The target is a formyl transferase C-terminal domain-containing protein from Aphanomyces astaci, possibly just one domain of it. Its site combines a helical surface with a nearby strand and loops, and the binder is an 87-residue minibinder.

Target sequence: MNMQMWRAVGETVGVMCAFASKSVMLIEMHVPSVADVAAMETHMATWTSPPRLDQVDAGSFFYDRFYNALWVRTADTKWVVVTKVQPAGRKVFTPADFANQNKLHPRTQYEFDAVLKE

Starting binder: QTYKVEVSEDKNGNFKVVLLNPELDDLRIAAITTEEAVILVLKHKKNGEITKDIREYKLSEMSADKVIEKVEEMFKKLGLSVEVKKN

Folding the sequences together gives this model.
Amino acid sequence: MNMQMWRAVGETVGVMCAFASKSVMLIEMHVPSVADVAAMETHMATWTSPPRLDQVDAGSFFYDRFYNALWVRTADTKWVVVTKVQPAGRKVFTPADFANQNKLHPRTQYEFDAVLKE
Amino acid sequence: QTYKVEVSEDKNGNFKVVLLNPELDDLRIAAITTEEAVILVLKHKKNGEITKDIREYKLSEMSADKVIEKVEEMFKKLGLSVEVKKN
């Protein structure tokens, strides 16, 4: 998923993607500060199986319990921090709610998929 | 409980500050080295609230030993126990 996928579609603000074959809108997000990125990437380096940051593709994400956030990789090898998501036809979820619903584990790499047609 | 932190300098002259006991996931720490400065970042989560301590020092005034000293001050300010080692 690249930076263009983070722009509003039509008249709405948000990024449409899919996870586990269901559409999801990423509705609140921000670019993390340099300090936030340094702290997160230093933390990732301590994991049992650290991600190779130069090989984490755009659209990959990690559930971060510390911030209650999804750290989503962008095409420019940067991050966007997502704090609210909305699965299609559902209420707005926090990342903790989303992780609980989808049984996401911290420190595990997951992938958002392209928007499902139809 | 005691946080274990390692301070090192890499081959490019960048300081590194790393939490060695990552099971303690209520704290994050890092160092950023620029051409002019060393920035130390500490974030601590207590009762669901995150506090941050971000300190900037002139690169010309810093060494690994000085970084250790400043890291110890940051933990002391929070009332947290730390062991810092140099690598």

All structures and outcomes here are computed predictions of the interface, and none is measured.

At the start, binder A30, I32 and V41 rest on a helical patch formed by target V34, A35, A38 and T42. Binder R28, K43, K45 and I50 surround target F66, with R28 also forming a salt bridge to target D64 and K43 another to target D36. Binder P22 meets target T46 and R107. Each round edits the parent, the best design so far.

## Round 1: V17H and V41I

V17H with V41I gives a large predicted loss. In the parent, binder V17 only grazes target T42, while V41 sits against target A35. The variant has no reliable pose, so its contacts cannot be read. A polar ring at 17 may disturb the binder's sheet, or the larger isoleucine may crowd the helix. Neither edit is kept.

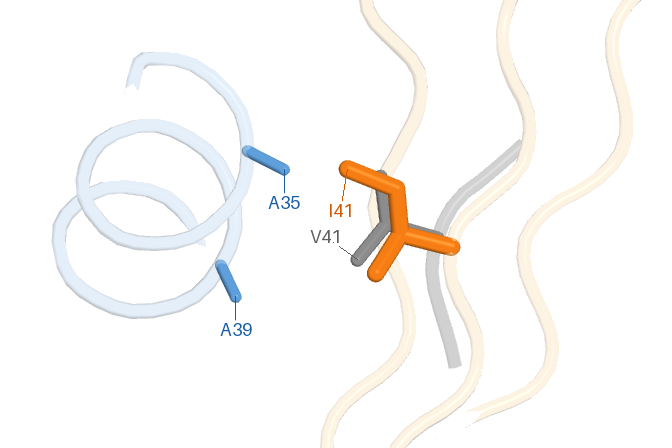
V41I near target A35 and A39, with the variant laid onto the parent's pose; in the close-ups the old side chain is gray, the new one orange and the target's residues blue. Here and below, any dashes link polar atoms that lie close in one sampled model; the text counts only contacts that most of the models share.

## Round 2: E36K and S63N

The design carrying E36K and S63N is superior by the score and becomes the parent. Both positions lie in binder loops, and neither holds a steady contact with the target before or after. The charge reversal or a change in loop preference could matter, but the contacts do not explain the gain.

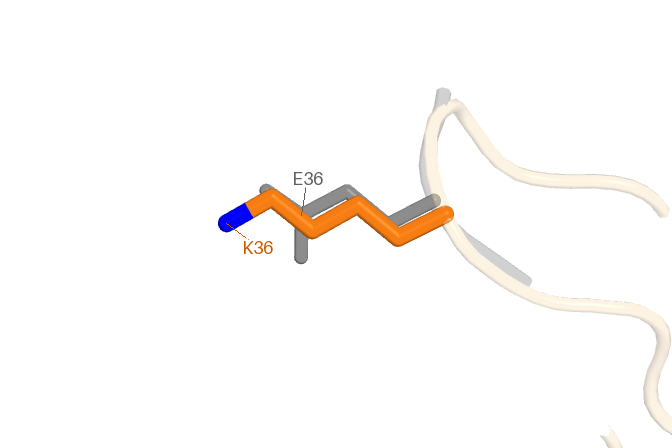
E36K, with no target residue close enough to be drawn.

## Round 3: I29V and I32M

I29V and I32M, both in the binder's third strand, are together expected to hurt, and the parent stands. Position 29 remains marginal, brushing target A39 as well as T42. M32 keeps the isoleucine's contacts with target V34 and A38 and adds A35. Target A39 meanwhile gains binder A30 and loses binder R28. The wider reach brings no net benefit, perhaps because flexible methionine fits this patch less snugly.

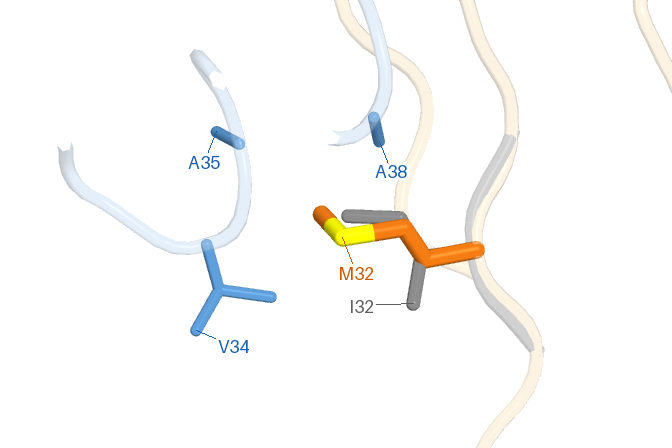
I32M beside target V34, A35 and A38.

## Round 4: D25E and L27Y

With D25E and L27Y, the binder is predicted to bind much more weakly, so both are dropped. Binder D25, in a loop, skims target F66, whereas the longer E25 forms a salt bridge with target R107. Y27 touches F66 as lightly as leucine does, and binder A30 picks up target A39. These contacts leave the loss unexplained, but show that a new salt bridge need not mean a better design.

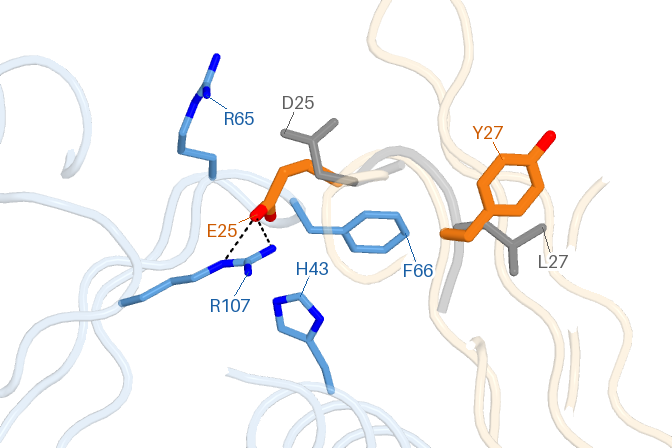
D25E and L27Y with target H43, R65, F66 and R107.

## Round 5: E23K and V41I

Pairing E23K with V41I is predicted to diminish binding, and the parent is retained. The new binder K23 just reaches target R107, bringing like charges near each other, and neighboring P22 loses its packing against target T46. I41 rests on target A35 as valine does. The disturbed loop is a plausible cause. Since a pose survives with I41 here, V17H becomes the likelier source of trouble in round 1.

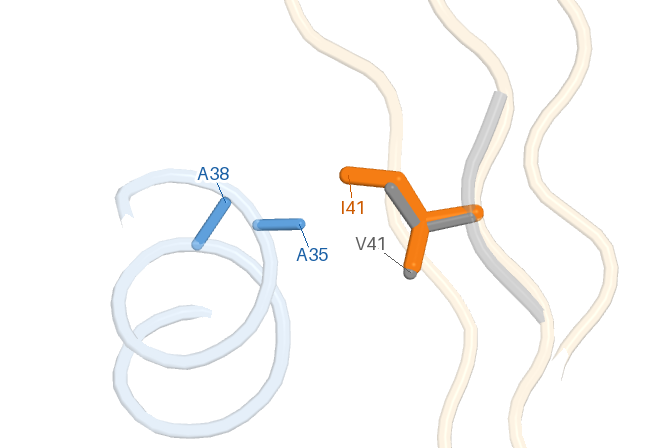
V41I beside target A35 and A38.

## Round 6: K43I and E56T

K43I plus E56T yields a predicted gain, and both are carried forward. In the parent, binder K43 lies against target D36 and F66, with a salt bridge to D36 and a hydrogen bond to target Y67. I43 keeps only the F66 contact, but binder K52, on the adjacent strand, takes over the bridge to D36. Binder R28 comes off target A39, and position 56 has no steady target contact in either form.

The likely benefit is a division of labor: a nonpolar, strand-favoring side chain meets the aromatic ring while another lysine satisfies the acid. T56 also suits a strand and may share the credit.

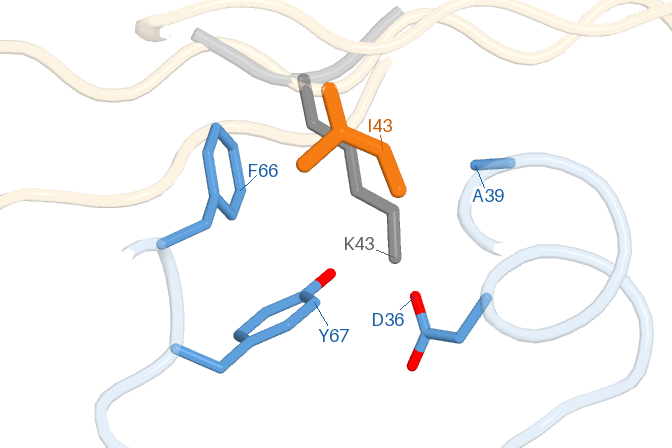
K43I among target D36, A39, F66 and Y67.

## Round 7: V41F and I43V

The combination of V41F and I43V is far inferior by the score and is set aside. Binder V41 and I43, both in the fourth strand, cover target A35 and F66 respectively, and the variant cannot be placed with confidence. Phenylalanine may be too bulky against the helix, while valine may fall short of the ring.

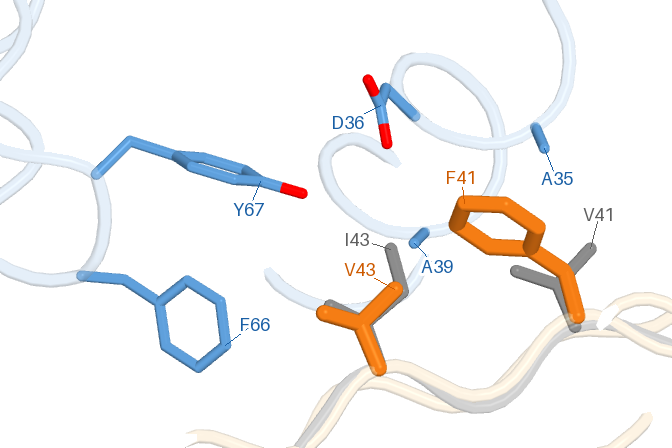
I43V and V41F, laid onto the parent's pose, with target A35, D36, A39, F66 and Y67.

## Round 8: D26W and I54M

Introducing D26W and I54M is expected to hurt greatly, leaving the parent in place. The pose shifts: binder position 54 leaves target A35 for target V15 and M29, and binder I32 loses target V34. Binder D26 lightly touches target F66, but W26 finds no steady partner. Either edit could cause the move, and the new hydrophobic contacts apparently do not replace the hold on the helix.

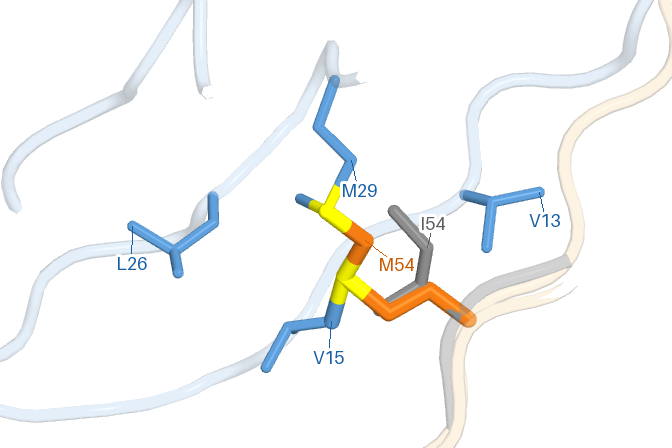
I54M with target V13, V15, L26 and M29, the old binder laid onto the new pose.

## Round 9: K52T and I54T

K52T and I54T, in the binder's fifth strand, bring a large predicted loss and are discarded. The parent uses K52 for its salt bridge to target D36 and I54 to cover target A35. No dependable pose emerges for the variant. Threonine has no charge to offer the acid and less nonpolar surface for the alanine, so both contacts probably suffer.

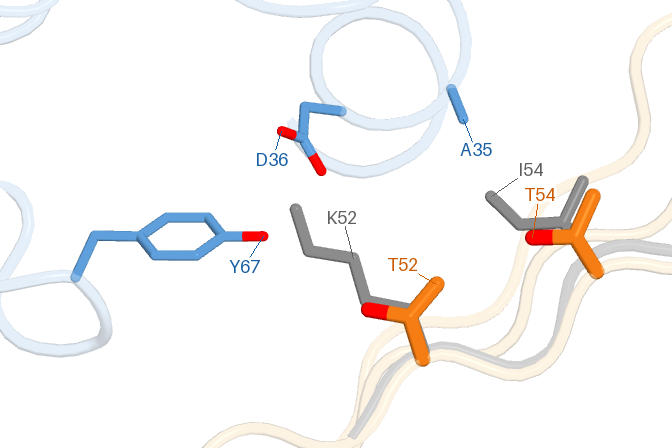
I54T and K52T, laid onto the parent's pose, near target A35, D36 and Y67.

## Round 10: R28K and I32V

A binder with R28K and I32V is predicted to bind far more weakly, and neither edit stays. Binder R28 lies against target H43 and F66 while pairing with D64, and binder I32 covers target V34 and A38. Although both edits are conservative, the variant's placement is uncertain. Lysine keeps the charge but lacks arginine's flat guanidinium group, and valine shortens the reach to the helix.

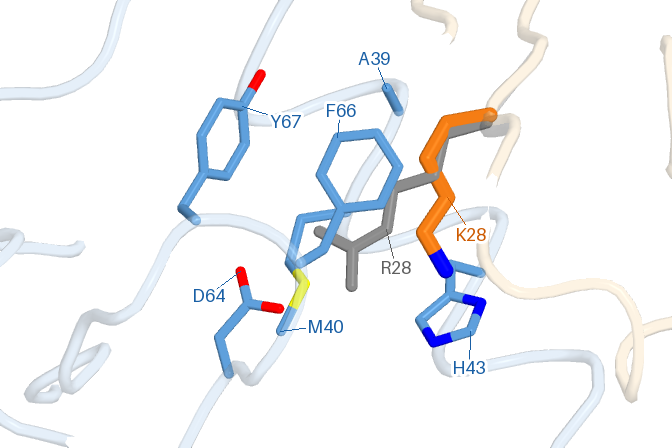
R28K, laid onto the parent's pose, amid target A39, M40, H43, D64, F66 and Y67.

## Round 11: R28I and I32P

At the same binder positions, R28I and I32P are predicted to diminish binding sharply, so the parent continues. There is no trustworthy pose to inspect. Isoleucine cannot reproduce the salt bridge to target D64, and proline, lacking a backbone NH, may distort the strand where it meets target V34 and A38.

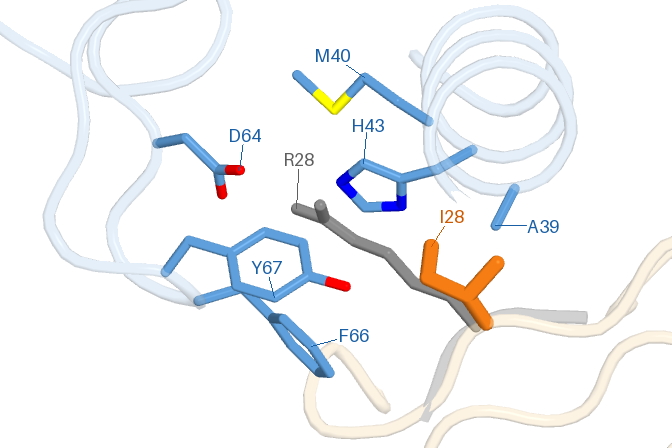
R28I, laid onto the parent's pose, with target A39, M40, H43, D64, F66 and Y67.

## Round 12: I43N and K52R

I43N together with K52R scores as far inferior to the parent and is not adopted. The edits replace the binder's contacts with target F66 and D36, and the model settles on no clear pose. Asparagine lacks the nonpolar length that isoleucine and lysine can each lay against F66. Arginine could still pair with D36, but its geometry may suit the spot less well.

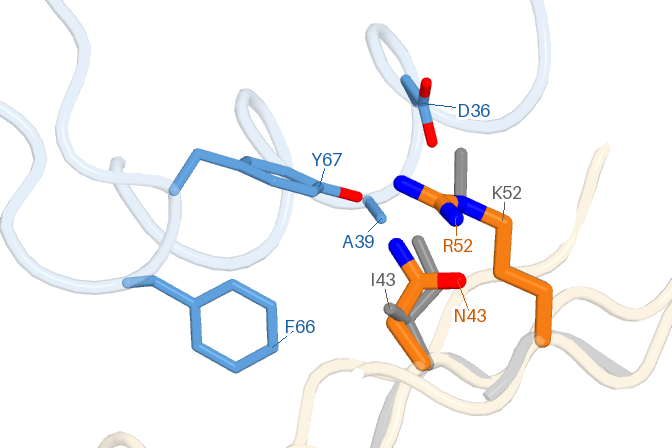
K52R and I43N, laid onto the parent's pose, by target D36, A39, F66 and Y67.

## Round 13: A37G and S81P

A37G and S81P are predicted to boost binding, and this variant becomes the parent. Binder position 37 is in the fourth strand and 81 is in a loop, and neither makes steady contact with the target in either design. Glycine may ease the adjoining turn and proline may stiffen its loop, but the interface itself offers no explanation.

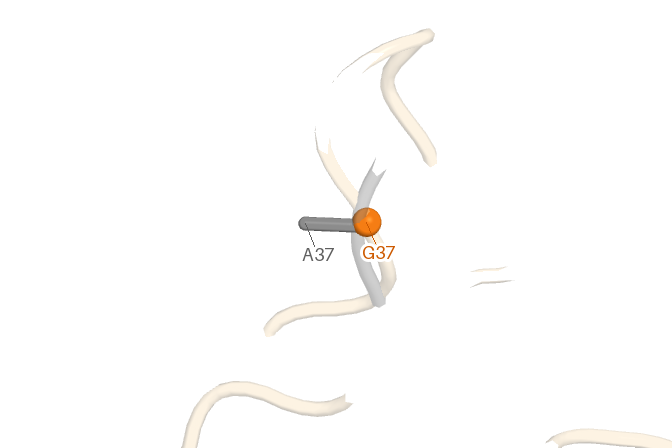
A37G, with no target residue near enough to be drawn.

## Round 14: P22N and A30L

Making P22N and A30L produces a large predicted loss, and the parent is unchanged. Binder P22 packs against target T46 and hydrogen-bonds through its backbone to R107, whereas N22 only brushes those residues and target H43. L30 extends the alanine's contact with target A38 to A39 and T42. However, binder I32 loses target V34, and binder V41 and I54 both lose target A35. Leucine probably props the sheet away from the helix, though the loosened loop may contribute.

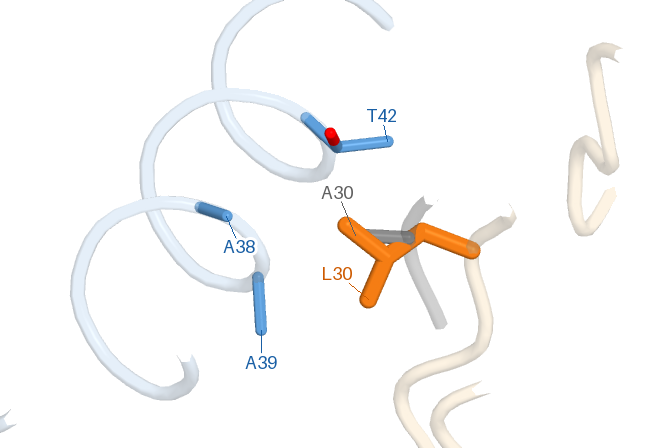
A30L against target A38, A39 and T42.

## Round 15: V41S and I50W

V41S with I50W is expected to hurt badly, and both are left behind. In the parent, binder V41 covers target A35 and binder I50 nestles against target F66 and Y67. The variant lacks a credible pose. Serine gives up nonpolar packing, and tryptophan may be too large to fit beside the aromatic rings.

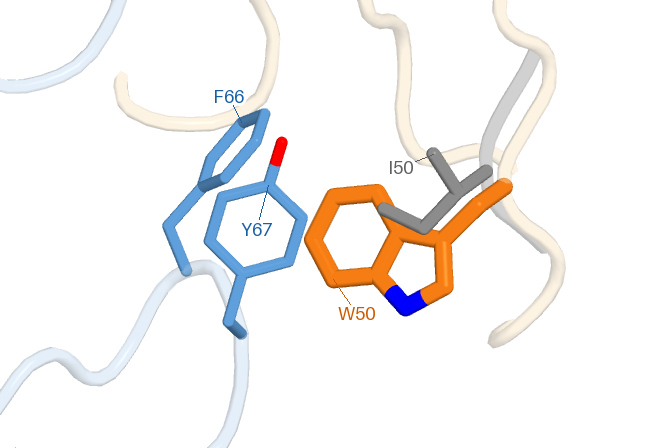
I50W next to target F66 and Y67.

## Round 16: D25Q and R28M

The D25Q and R28M variant is predicted to bind much more weakly, so the parent holds. Binder D25 has only a glancing contact with target F66, while R28 engages target H43, F66 and D64. The variant's pose is unresolved. Methionine is long but cannot pair with D64, making it the likelier cause, although the other edit at 25 also accompanies a large loss in round 4.

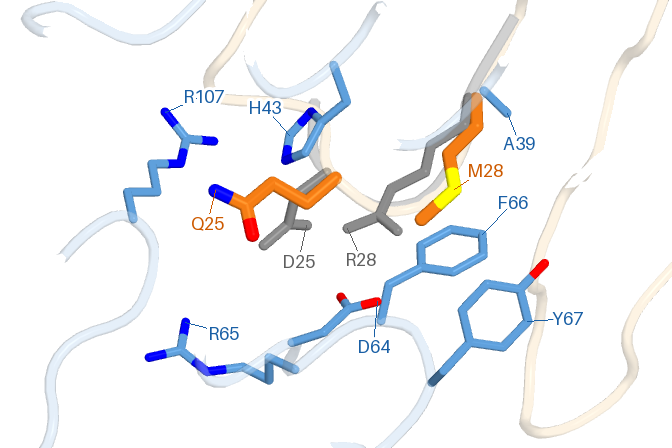
R28M and D25Q, laid onto the parent's pose, with target A39, H43, D64, R65, F66, Y67 and R107.

## The resulting design

The best design is the one from round 13, carrying E36K, S63N, K43I, E56T, A37G and S81P. It is far superior to the start by the score, and its interface is predicted with confidence.

Final binder: QTYKVEVSEDKNGNFKVVLLNPELDDLRIAAITTEKGVILVLIHKKNGEITKDIRTYKLSEMNADKVIEKVEEMFKKLGLPVEVKKN

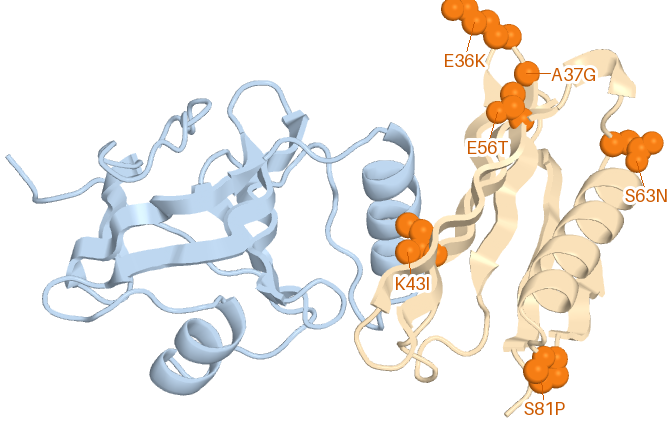
The whole final complex, with the target pale blue, the binder pale orange and the side chains that differ from the start as orange spheres.

## What this target wants

Because the edits come in pairs, preferences at single positions are inferences. Against the helix, the predictions favor compact nonpolar binder side chains: a small A30 on target A38, I32 on target V34 and A38, and V41 and I54 on target A35. Around target F66 they favor isoleucine at binder 43 and 50, the latter also meeting target Y67, along with binder K45, which packs on F66 and hydrogen-bonds to its backbone.

The target's acids are best served by binder K52 at D36 and binder R28 at D64. Every variant replacing R28, even with lysine, loses a reliable pose. Binder P22 completes the interface at target T46 and R107.

The predictions argue against extra bulk facing the helix or the aromatic pair, against short polar side chains at binder 41, 43 and 54, and against adding contacts at the cost of existing packing. Positions without steady target contacts remain worth exploring, since most of the retained edits lie there.